# Substitutions in a nanobody modelled against a RAMA domain-containing protein

The target is a RAMA domain-containing protein from Alphaproteobacteria.

Target sequence: MEAGLIKTGATLYDSRRRHTARVRSDGTLVSRDMTGSIHQIGAHVQGAPACNGWTFWHVENRGDLVPLDRLREEIRAISHA

Starting nanobody, numbered sequentially along the chain: QVQLQESGGGLVQPGGSLRLSCAASGSLSGFIQIGWYRQDPGKGRELVALIYDDGDTSYAGSVKGRFTISRDNAKNTVYLEMSSLKPEDTAVYYCNAIYRDESGENERFWGQGTQVTVSS

Backbone model:
Amino acid sequence: MEAGLIKTGATLYDSRRRHTARVRSDGTLVSRDMTGSIHQIGAHVQGAPACNGWTFWHVENRGDLVPLDRLREEIRAISHA
Amino acid sequence: QVQLQESGGGLVQPGGSLRLSCAASGSLSGFIQIGWYRQDPGKGRELVALIYDDGDTSYAGSVKGRFTISRDNAKNTVYLEMSSLKPEDTAVYYCNAIYRDESGENERFWGQGTQVTVSS
């Protein structure tokens, strides 16, 4: 996961707030007893063979959920300013 | 609009190898994932392998260790290297991509498929 995108220790949610994970300092996620990439943990919590974690995981901003891919694009747009 | 073209399918003996290619017509900078699904007649499409725009990959358990997905950004192409092929790998293999358009909307695209047949 891109450096500076999400603070270490932040909680991520799926779109329906059914699953959560915490962000570690190296950009991996932890959920319950499993640590892995945003994709691996997204697949794990759903019991699915795969998951695009960029679209599955969201950060909460003022009560609204923002998917990680949107947040990444906003940061990339600022970097080109 | 992204267009996807698969190639590399064919008939191969059990234990053999094939490489599938999926050439994308659009810029790779816009897609967030691309990969392979497969389908037997009368069944739904099954995930085989995905590669994400961050370079990470996912594999179905039935192919892990035998198949490798990779991409060549300069050629706008994604590859599936298949080894130790088994008769149960016989299927139509479809390339699939999720592309982010200029408005930030995600769109899913499918190729037309390429047949892989593993038979003695």
């Amino acid at each position: 996961m891109e450096a500076g995108l999400i603070k270490t220790g932040a909680t991520l949610y799926d779109s329906r707030r059914r699953h959560t994970a915490r962000v570690r300092s190296d950009g991996t996620l932890v959920s319950r007893d499993m640590t892995g990439s945003i994709h691996q943990i997204g697949a794990h919590v759903q019991g699915a063979p795969a998951c695009n974690g960029w679209t599955f995981w969201h950060v909460e901003n003022r009560g609204d959920l923002v998917p990680l891919d949107r947040l990444r694009e906003e940061i990339r747009a600022i970097s080109h300013a | 609009q992204v267009q996807l073209q698969e190639s590399g399918g064919g008939l191969v003996q059990p234990g053999g190898s094939l490489r599938l290619s999926c050439a994308a017509s659009g810029s790779l900078s816009g897609f967030i994932q691309i990969g392979w699904y497969r389908q037997d007649p009368g069944k739904g499409r099954e995930l085989v392998a995905l590669i994400y725009d961050d370079g990470d990959t996912s594999y179905a358990g039935s192919v892990k260790g035998r198949f490798t997905i990779s991409r060549d950004n300069a050629k706008n192409t994604v590859y599936l290297e298949m080894s130790s092929l088994k008769p149960e790998d016989t299927a139509v293999y479809y390339c699939n991509a999720i592309y982010r358009d200029e408005s930030g909307e995600n769109e899913r695209f499918w190729g037309q498929g390429t047949q892989v047949t593993v038979s003695s």

All structures and binding effects described here are model predictions, and none is an experimental finding.

## 1. L50E, D54S and N106L

The mutant combining L50E and D54S in CDR2 with N106L in CDR3 has much lower predicted affinity than the starting nanobody, which remains the incumbent. In that design, binder Asp54 hydrogen-bonds to and rests against the target's His39 and Trp54, whereas Leu50 and Asn106 only graze the target. The mutant cannot be placed reliably. A short, neutral serine may be unable to replace the carboxylate, although the other substitutions could also contribute.

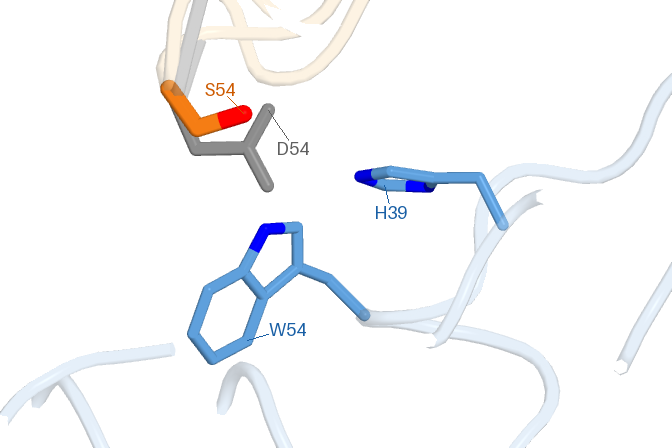
D54S beside target His39 and Trp54, with the mutant laid onto the incumbent's pose; old side chains are gray, new ones orange and target residues blue. Here and below, any dashes link polar atoms that lie close in one sampled model; a bond that most other predictions lack is treated as absent in the text.

## 2. L50I, S103K and G104A

Together, L50I, S103K and G104A are predicted to strengthen binding, and this mutant becomes the incumbent. Binder Ile50 brushes the target's Ala50, as leucine did. In CDR3, Lys103 and Ala104 come into marginal contact with target Arg70, where their predecessors had no stable partner, while binder Ser58 loses its packing against target Ala50. These minor changes do not explain the gain.

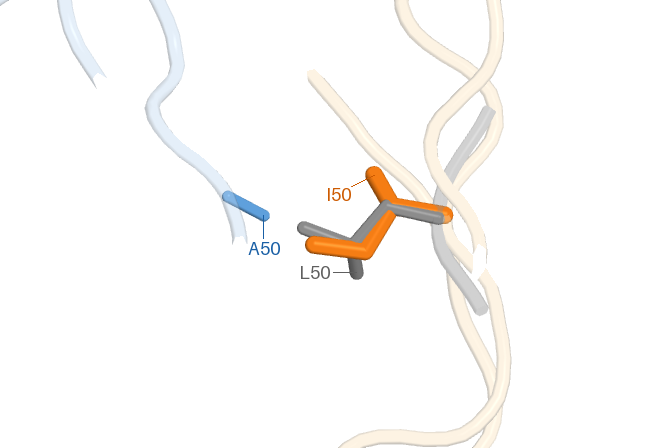
L50I beside target Ala50.

## 3. Q33P and Y52F

Applying Q33P in CDR1 and Y52F in CDR2 gives a mutant that is far inferior by the score. In the incumbent, Gln33 hydrogen-bonds to target Asn52, and Tyr52 lies against the target's His39, Cys51 and Asn52 while hydrogen-bonding to the Cys51 backbone. No dependable complex emerges for the mutant. Phenylalanine keeps the ring but lacks the hydroxyl, and proline has no polar side chain, so lost hydrogen bonds to this target loop are a plausible cause.

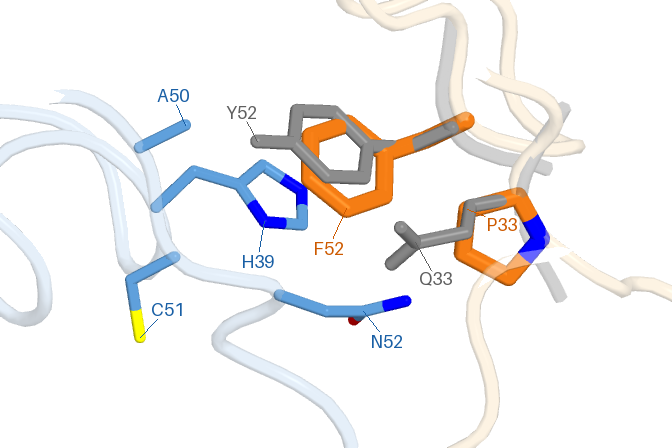
Y52F and Q33P laid onto the incumbent's pose, with target His39, Ala50, Cys51 and Asn52.

## 4. I32R, D54L and E102D

Predicted affinity is much lower with I32R, D54L and E102D, and the binding geometry becomes uncertain. The incumbent's Ile32, in CDR1, makes a backbone hydrogen bond to target Asn52, and Glu102, in CDR3, just reaches target Arg70. Leucine cannot reproduce the side-chain hydrogen bonds of Asp54, and an arginine at binder position 32 might be repelled by target Arg72. The two effects cannot be separated here.

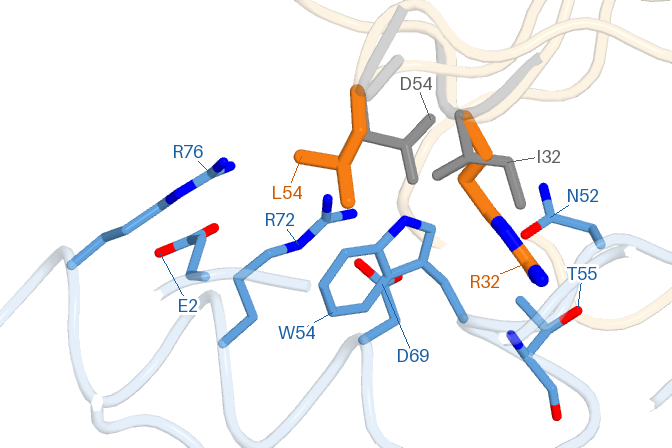
D54L and I32R laid onto the incumbent's pose, with target residues including Asn52, Trp54, Asp69 and Arg72.

## 5. S58I, R100Y and E102I

The combination of S58I, R100Y and E102I is predicted to weaken binding greatly. The incumbent's Arg100, in CDR3, forms salt bridges with Asp69 and Glu73 on a target helix, despite the nearby positive charges of target Arg72 and Arg76. Binder Ser58 and Glu102 make only glancing contacts. The mutant has no trustworthy pose, perhaps because neutral tyrosine cannot pair with the acidic side chains as arginine does.

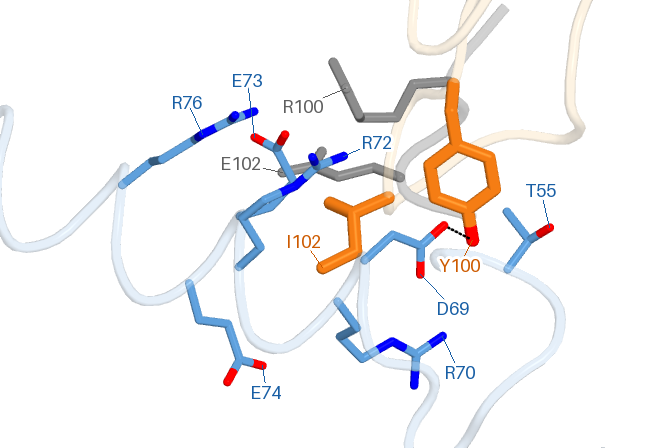
R100Y and E102I, with target residues including Asp69, Arg70, Arg72 and Glu73.

## 6. Q33Y, S58M and R100Y

With Q33Y, S58M and R100Y, the mutant is far inferior to the incumbent by the score, and the model cannot settle on a complex. Binder position 100 again loses the charge that pairs with target Asp69 and Glu73. In addition, a bulky ring replaces the Gln33 amide that bonds to target Asn52. The recurrence of R100Y casts suspicion on it, although neither mutant tests it alone.

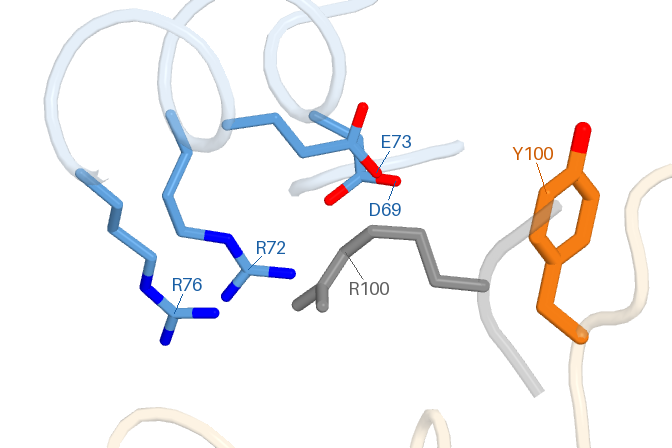
R100Y beside target Asp69, Arg72, Glu73 and Arg76.

## 7. I32L and E102S

Predicted affinity is higher with I32L and E102S, and both are carried forward in a new incumbent. Binder Leu32 gives up the backbone hydrogen bond to target Asn52 and instead lightly touches the target's Asn52, Thr55, Asp69 and Arg72. Ser102 skims target Arg70, as glutamate did. Leucine, which branches farther from the backbone than isoleucine, may fit this surface better, but the contacts offer no clear explanation and either substitution could be responsible.

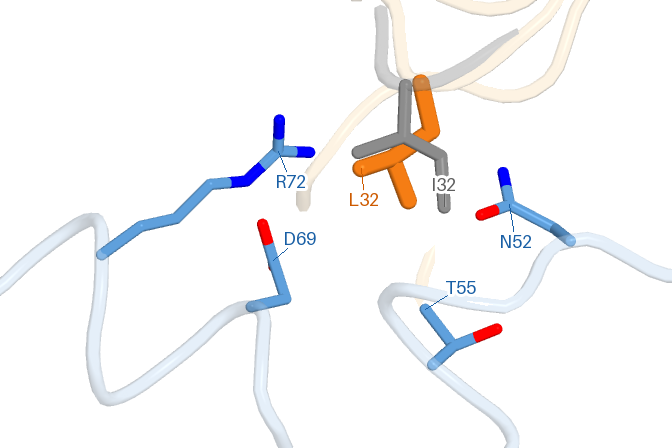
I32L among target Asn52, Thr55, Asp69 and Arg72.

## 8. L32Q, Y52S and R100W

Introducing L32Q, Y52S and R100W is predicted to weaken binding severely. No credible pose is obtained, so the explanation rests on the incumbent's contacts. Serine removes the Tyr52 ring that lies against target His39, Cys51 and Asn52, and tryptophan removes the charge that engages target Asp69 and Glu73. Losing both anchors probably matters more than making the lightly engaged binder position 32 polar.

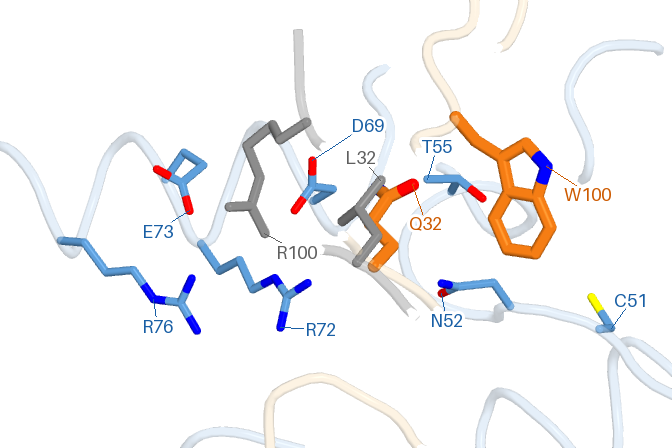
R100W and L32Q laid onto the incumbent's pose, with target residues including Asn52, Thr55, Asp69 and Glu73.

## 9. D56N and R100N

The mutant carrying D56N in CDR2 and R100N in CDR3 is inferior by the score. Binder Asn56 still rests against target His39 but lacks the hydrogen bond that aspartate made to target Ser37. Asn100 has no persistent contact with the target, so the salt bridges to Asp69 and Glu73 disappear. Neutral amides appear to be inadequate replacements at one or both of these charged positions.

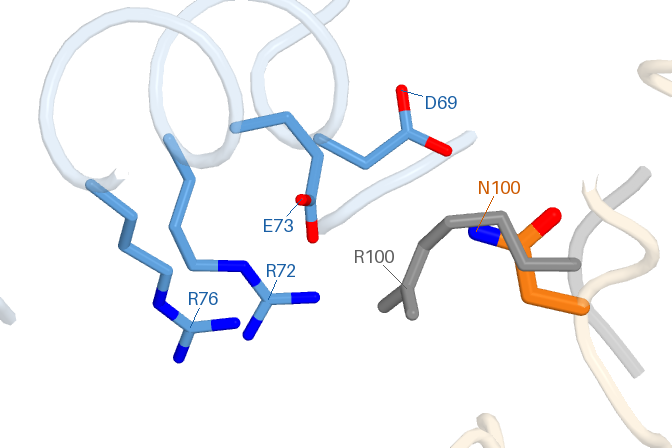
R100N with target Asp69, Arg72, Glu73 and Arg76.

## 10. F31I and Y99R

F31I in CDR1 and Y99R in CDR3 jointly give higher predicted affinity, and the mutant takes over as the incumbent. Neither position makes stable contact with the target before or after substitution, so direct interactions do not account for the result. An effect on loop conformation is conceivable, since these residues adjoin the binder's Leu32 and Arg100.

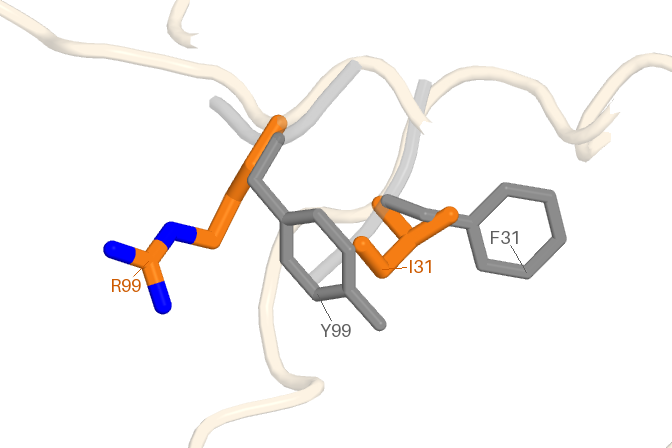
F31I and Y99R, with no target residue near enough to be drawn.

## 11. Y52I and S102T

By the score, the mutant with Y52I and S102T is markedly inferior. Binder Ile52 retains packing against target His39 and Asn52 but loses both the packing and the backbone hydrogen bond at target Cys51. Binder Asp56 also loses its bond to target Ser37, and closer contact between binder Ile50 and target Ala50 does not compensate. Thr102 grazes target Arg70 just as serine did, which points to the missing tyrosine as the likelier cause.

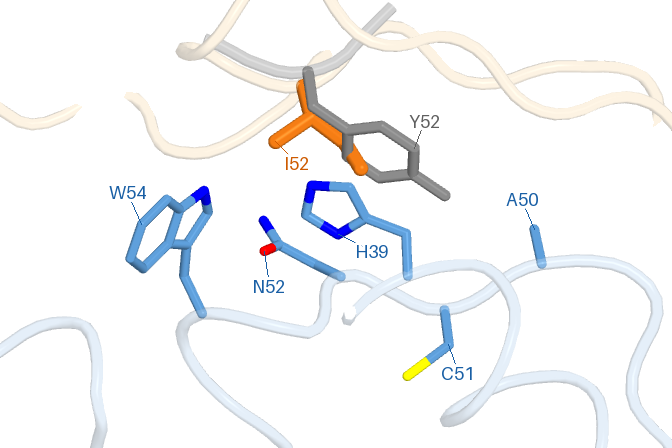
Y52I with target His39, Ala50, Cys51, Asn52 and Trp54.

## 12. L32V and D54G

L32V and D54G together lower predicted affinity sharply. Binder Gly54 loses the hydrogen bonds and packing with target His39 and Trp54, merely brushing target Arg72, while the smaller Val32 reaches only target Asn52.

The nanobody also shifts. Its Asp56 leaves target Ser37 and hydrogen-bonds to His39 and Trp54 instead, and its Arg100 trades packing against target Glu73 for Thr55. The recruitment of another aspartate suggests that this site favors a carboxylate, although the rearrangement does not rescue the mutant.

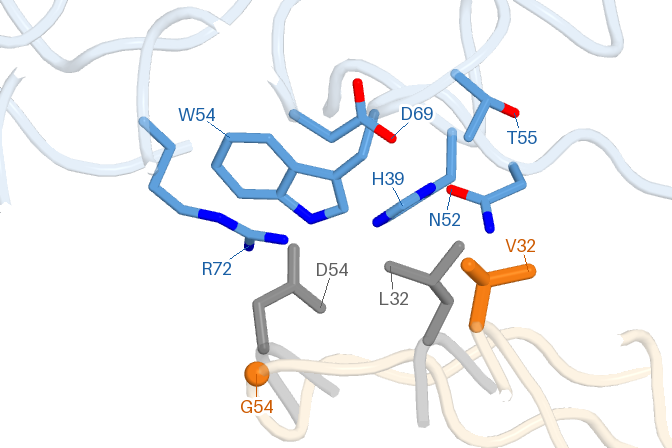
D54G and L32V with target His39, Asn52, Trp54, Thr55, Asp69 and Arg72.

## 13. L32M and D53S

The pairing of L32M with D53S is predicted to weaken binding substantially. Binder Met32 gains a backbone hydrogen bond to target Asn52 and packs against target Thr55. In CDR2, however, the salt bridge from Asp53 to target Arg72 is reduced to a hydrogen bond from serine. Binder Arg100 also loses its salt bridge and packing with target Glu73 and leans on Thr55. The lost charge pairs seem to outweigh the added contacts.

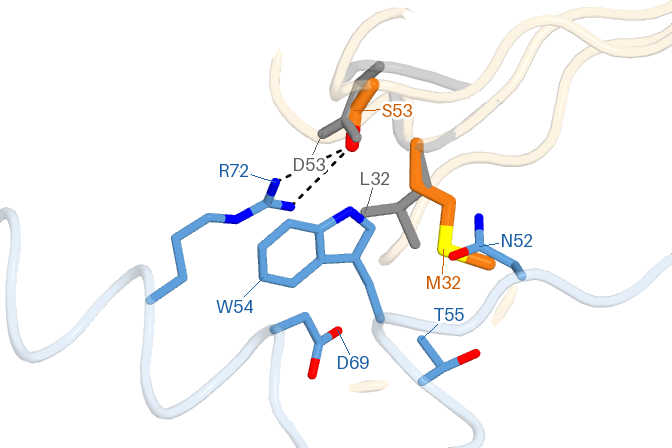
L32M and D53S with target Asn52, Trp54, Thr55, Asp69 and Arg72.

## 14. L32H and R100H

Predicted affinity falls far below the incumbent's with L32H and R100H. Binder His32 keeps the same faint contacts as leucine. His100 rests against target Thr55 but forms no salt bridge with Asp69 or Glu73. Histidine is shorter than arginine and mostly uncharged at neutral pH, so position 100 is the more probable source of the loss.

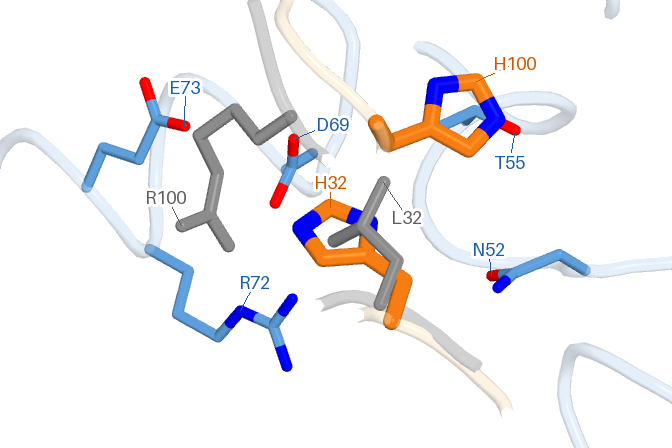
R100H and L32H with target Asn52, Thr55, Asp69, Arg72 and Glu73.

## 15. Q33S and R100H

Combining Q33S with R100H yields a mutant that is greatly inferior by the score. Binder Ser33, shorter than glutamine, only grazes target Asn52 and makes no hydrogen bond to it. His100 here hydrogen-bonds to target Asp69, but the salt bridges are absent. Hydrogen bonding may be a poor exchange for charge pairing, though the loss at position 33 could contribute as well.

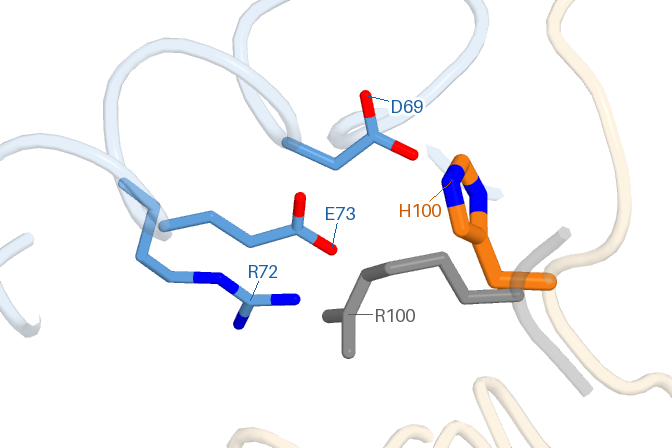
R100H beside target Asp69, Arg72 and Glu73.

## 16. D54Y, S58G and N106T

D54Y, S58G and N106T are predicted to weaken binding considerably, leaving the complex poorly defined. The incumbent's Ser58 and Asn106 are peripheral, whereas Asp54 is closely engaged with target His39 and Trp54. Mutants with serine, leucine, glycine and tyrosine at binder position 54 all fare badly. Because these residues differ widely in size, the missing carboxylate is the simplest shared explanation, although each comes with other substitutions.

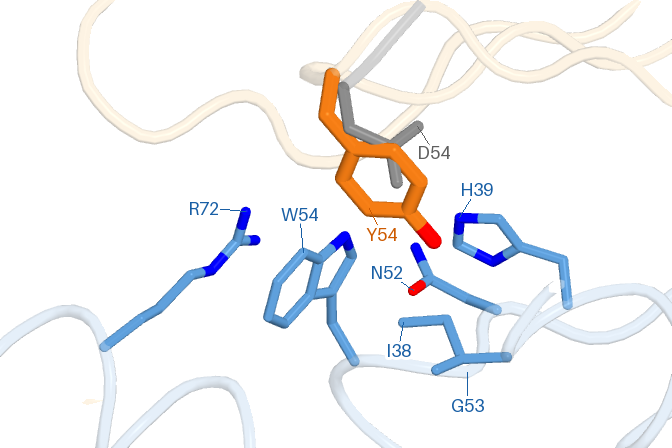
D54Y laid onto the incumbent's pose, with target residues including His39, Asn52, Trp54 and Arg72.

## 17. Y52W and S58R

With Y52W and S58R, both in CDR2, predicted affinity is far lower, and the incumbent is retained. The mutant's placement is unreliable. Tryptophan is aromatic but larger than tyrosine and lacks its hydroxyl, so it may not reproduce the fit and hydrogen bond at target Cys51. Arginine could also crowd target Pro49 and Ala50, which binder Ser58 only skims.

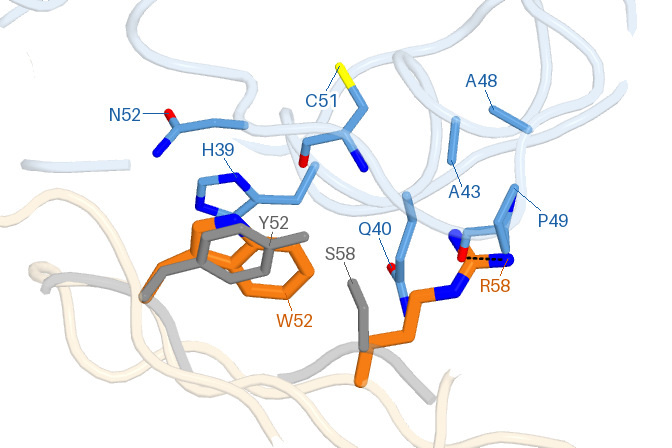
Y52W and S58R with target residues including His39, Pro49, Cys51 and Asn52.

## What the predictions favor

The best design is mutant 10, which carries F31I, I32L, L50I, Y99R, E102S, S103K and G104A. It is far superior to the starting nanobody by the score, and its interface is predicted with confidence.

Final sequence: QVQLQESGGGLVQPGGSLRLSCAASGSLSGILQIGWYRQDPGKGRELVAIIYDDGDTSYAGSVKGRFTISRDNAKNTVYLEMSSLKPEDTAVYYCNAIRRDSKAENERFWGQGTQVTVSS

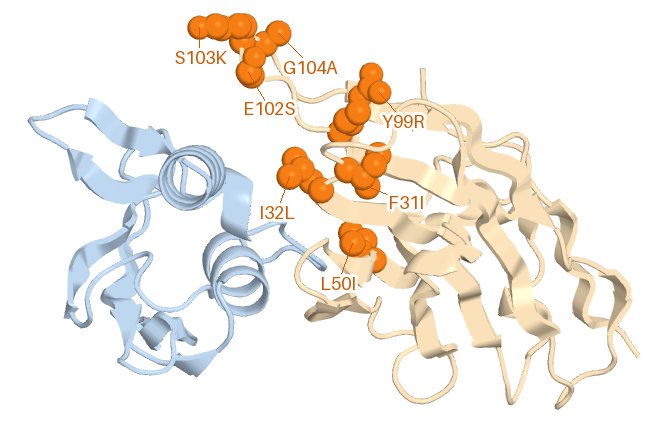
The final complex, with the target pale blue, the binder pale orange and side chains that differ from the start as orange spheres.

The predictions favor a polar interface built around an aromatic anchor. In CDR2, position 52 suits a tyrosine, which lies against target His39, Cys51 and Asn52 and hydrogen-bonds to the Cys51 backbone. Aspartates are favored at position 53 for target Arg72, at 54 for His39 and Trp54, and at 56 for Ser37 and His39. CDR3 position 100 suits the long, positive side chain of arginine, which bridges target Asp69 and Glu73. In CDR1, Gln33 supplies an amide for target Asn52, while framework Leu47, never varied, provides nonpolar contact with target Pro49.

The predicted gains come from the margins, at binder positions 31, 32, 50, 99 and 102 to 104, where contacts are light or absent. Since every mutant combines substitutions, individual contributions remain inferences. The predictions nevertheless argue for keeping Gln33 and against neutralizing Asp53, Asp54, Asp56 or Arg100, or exchanging Tyr52 even for another aromatic residue.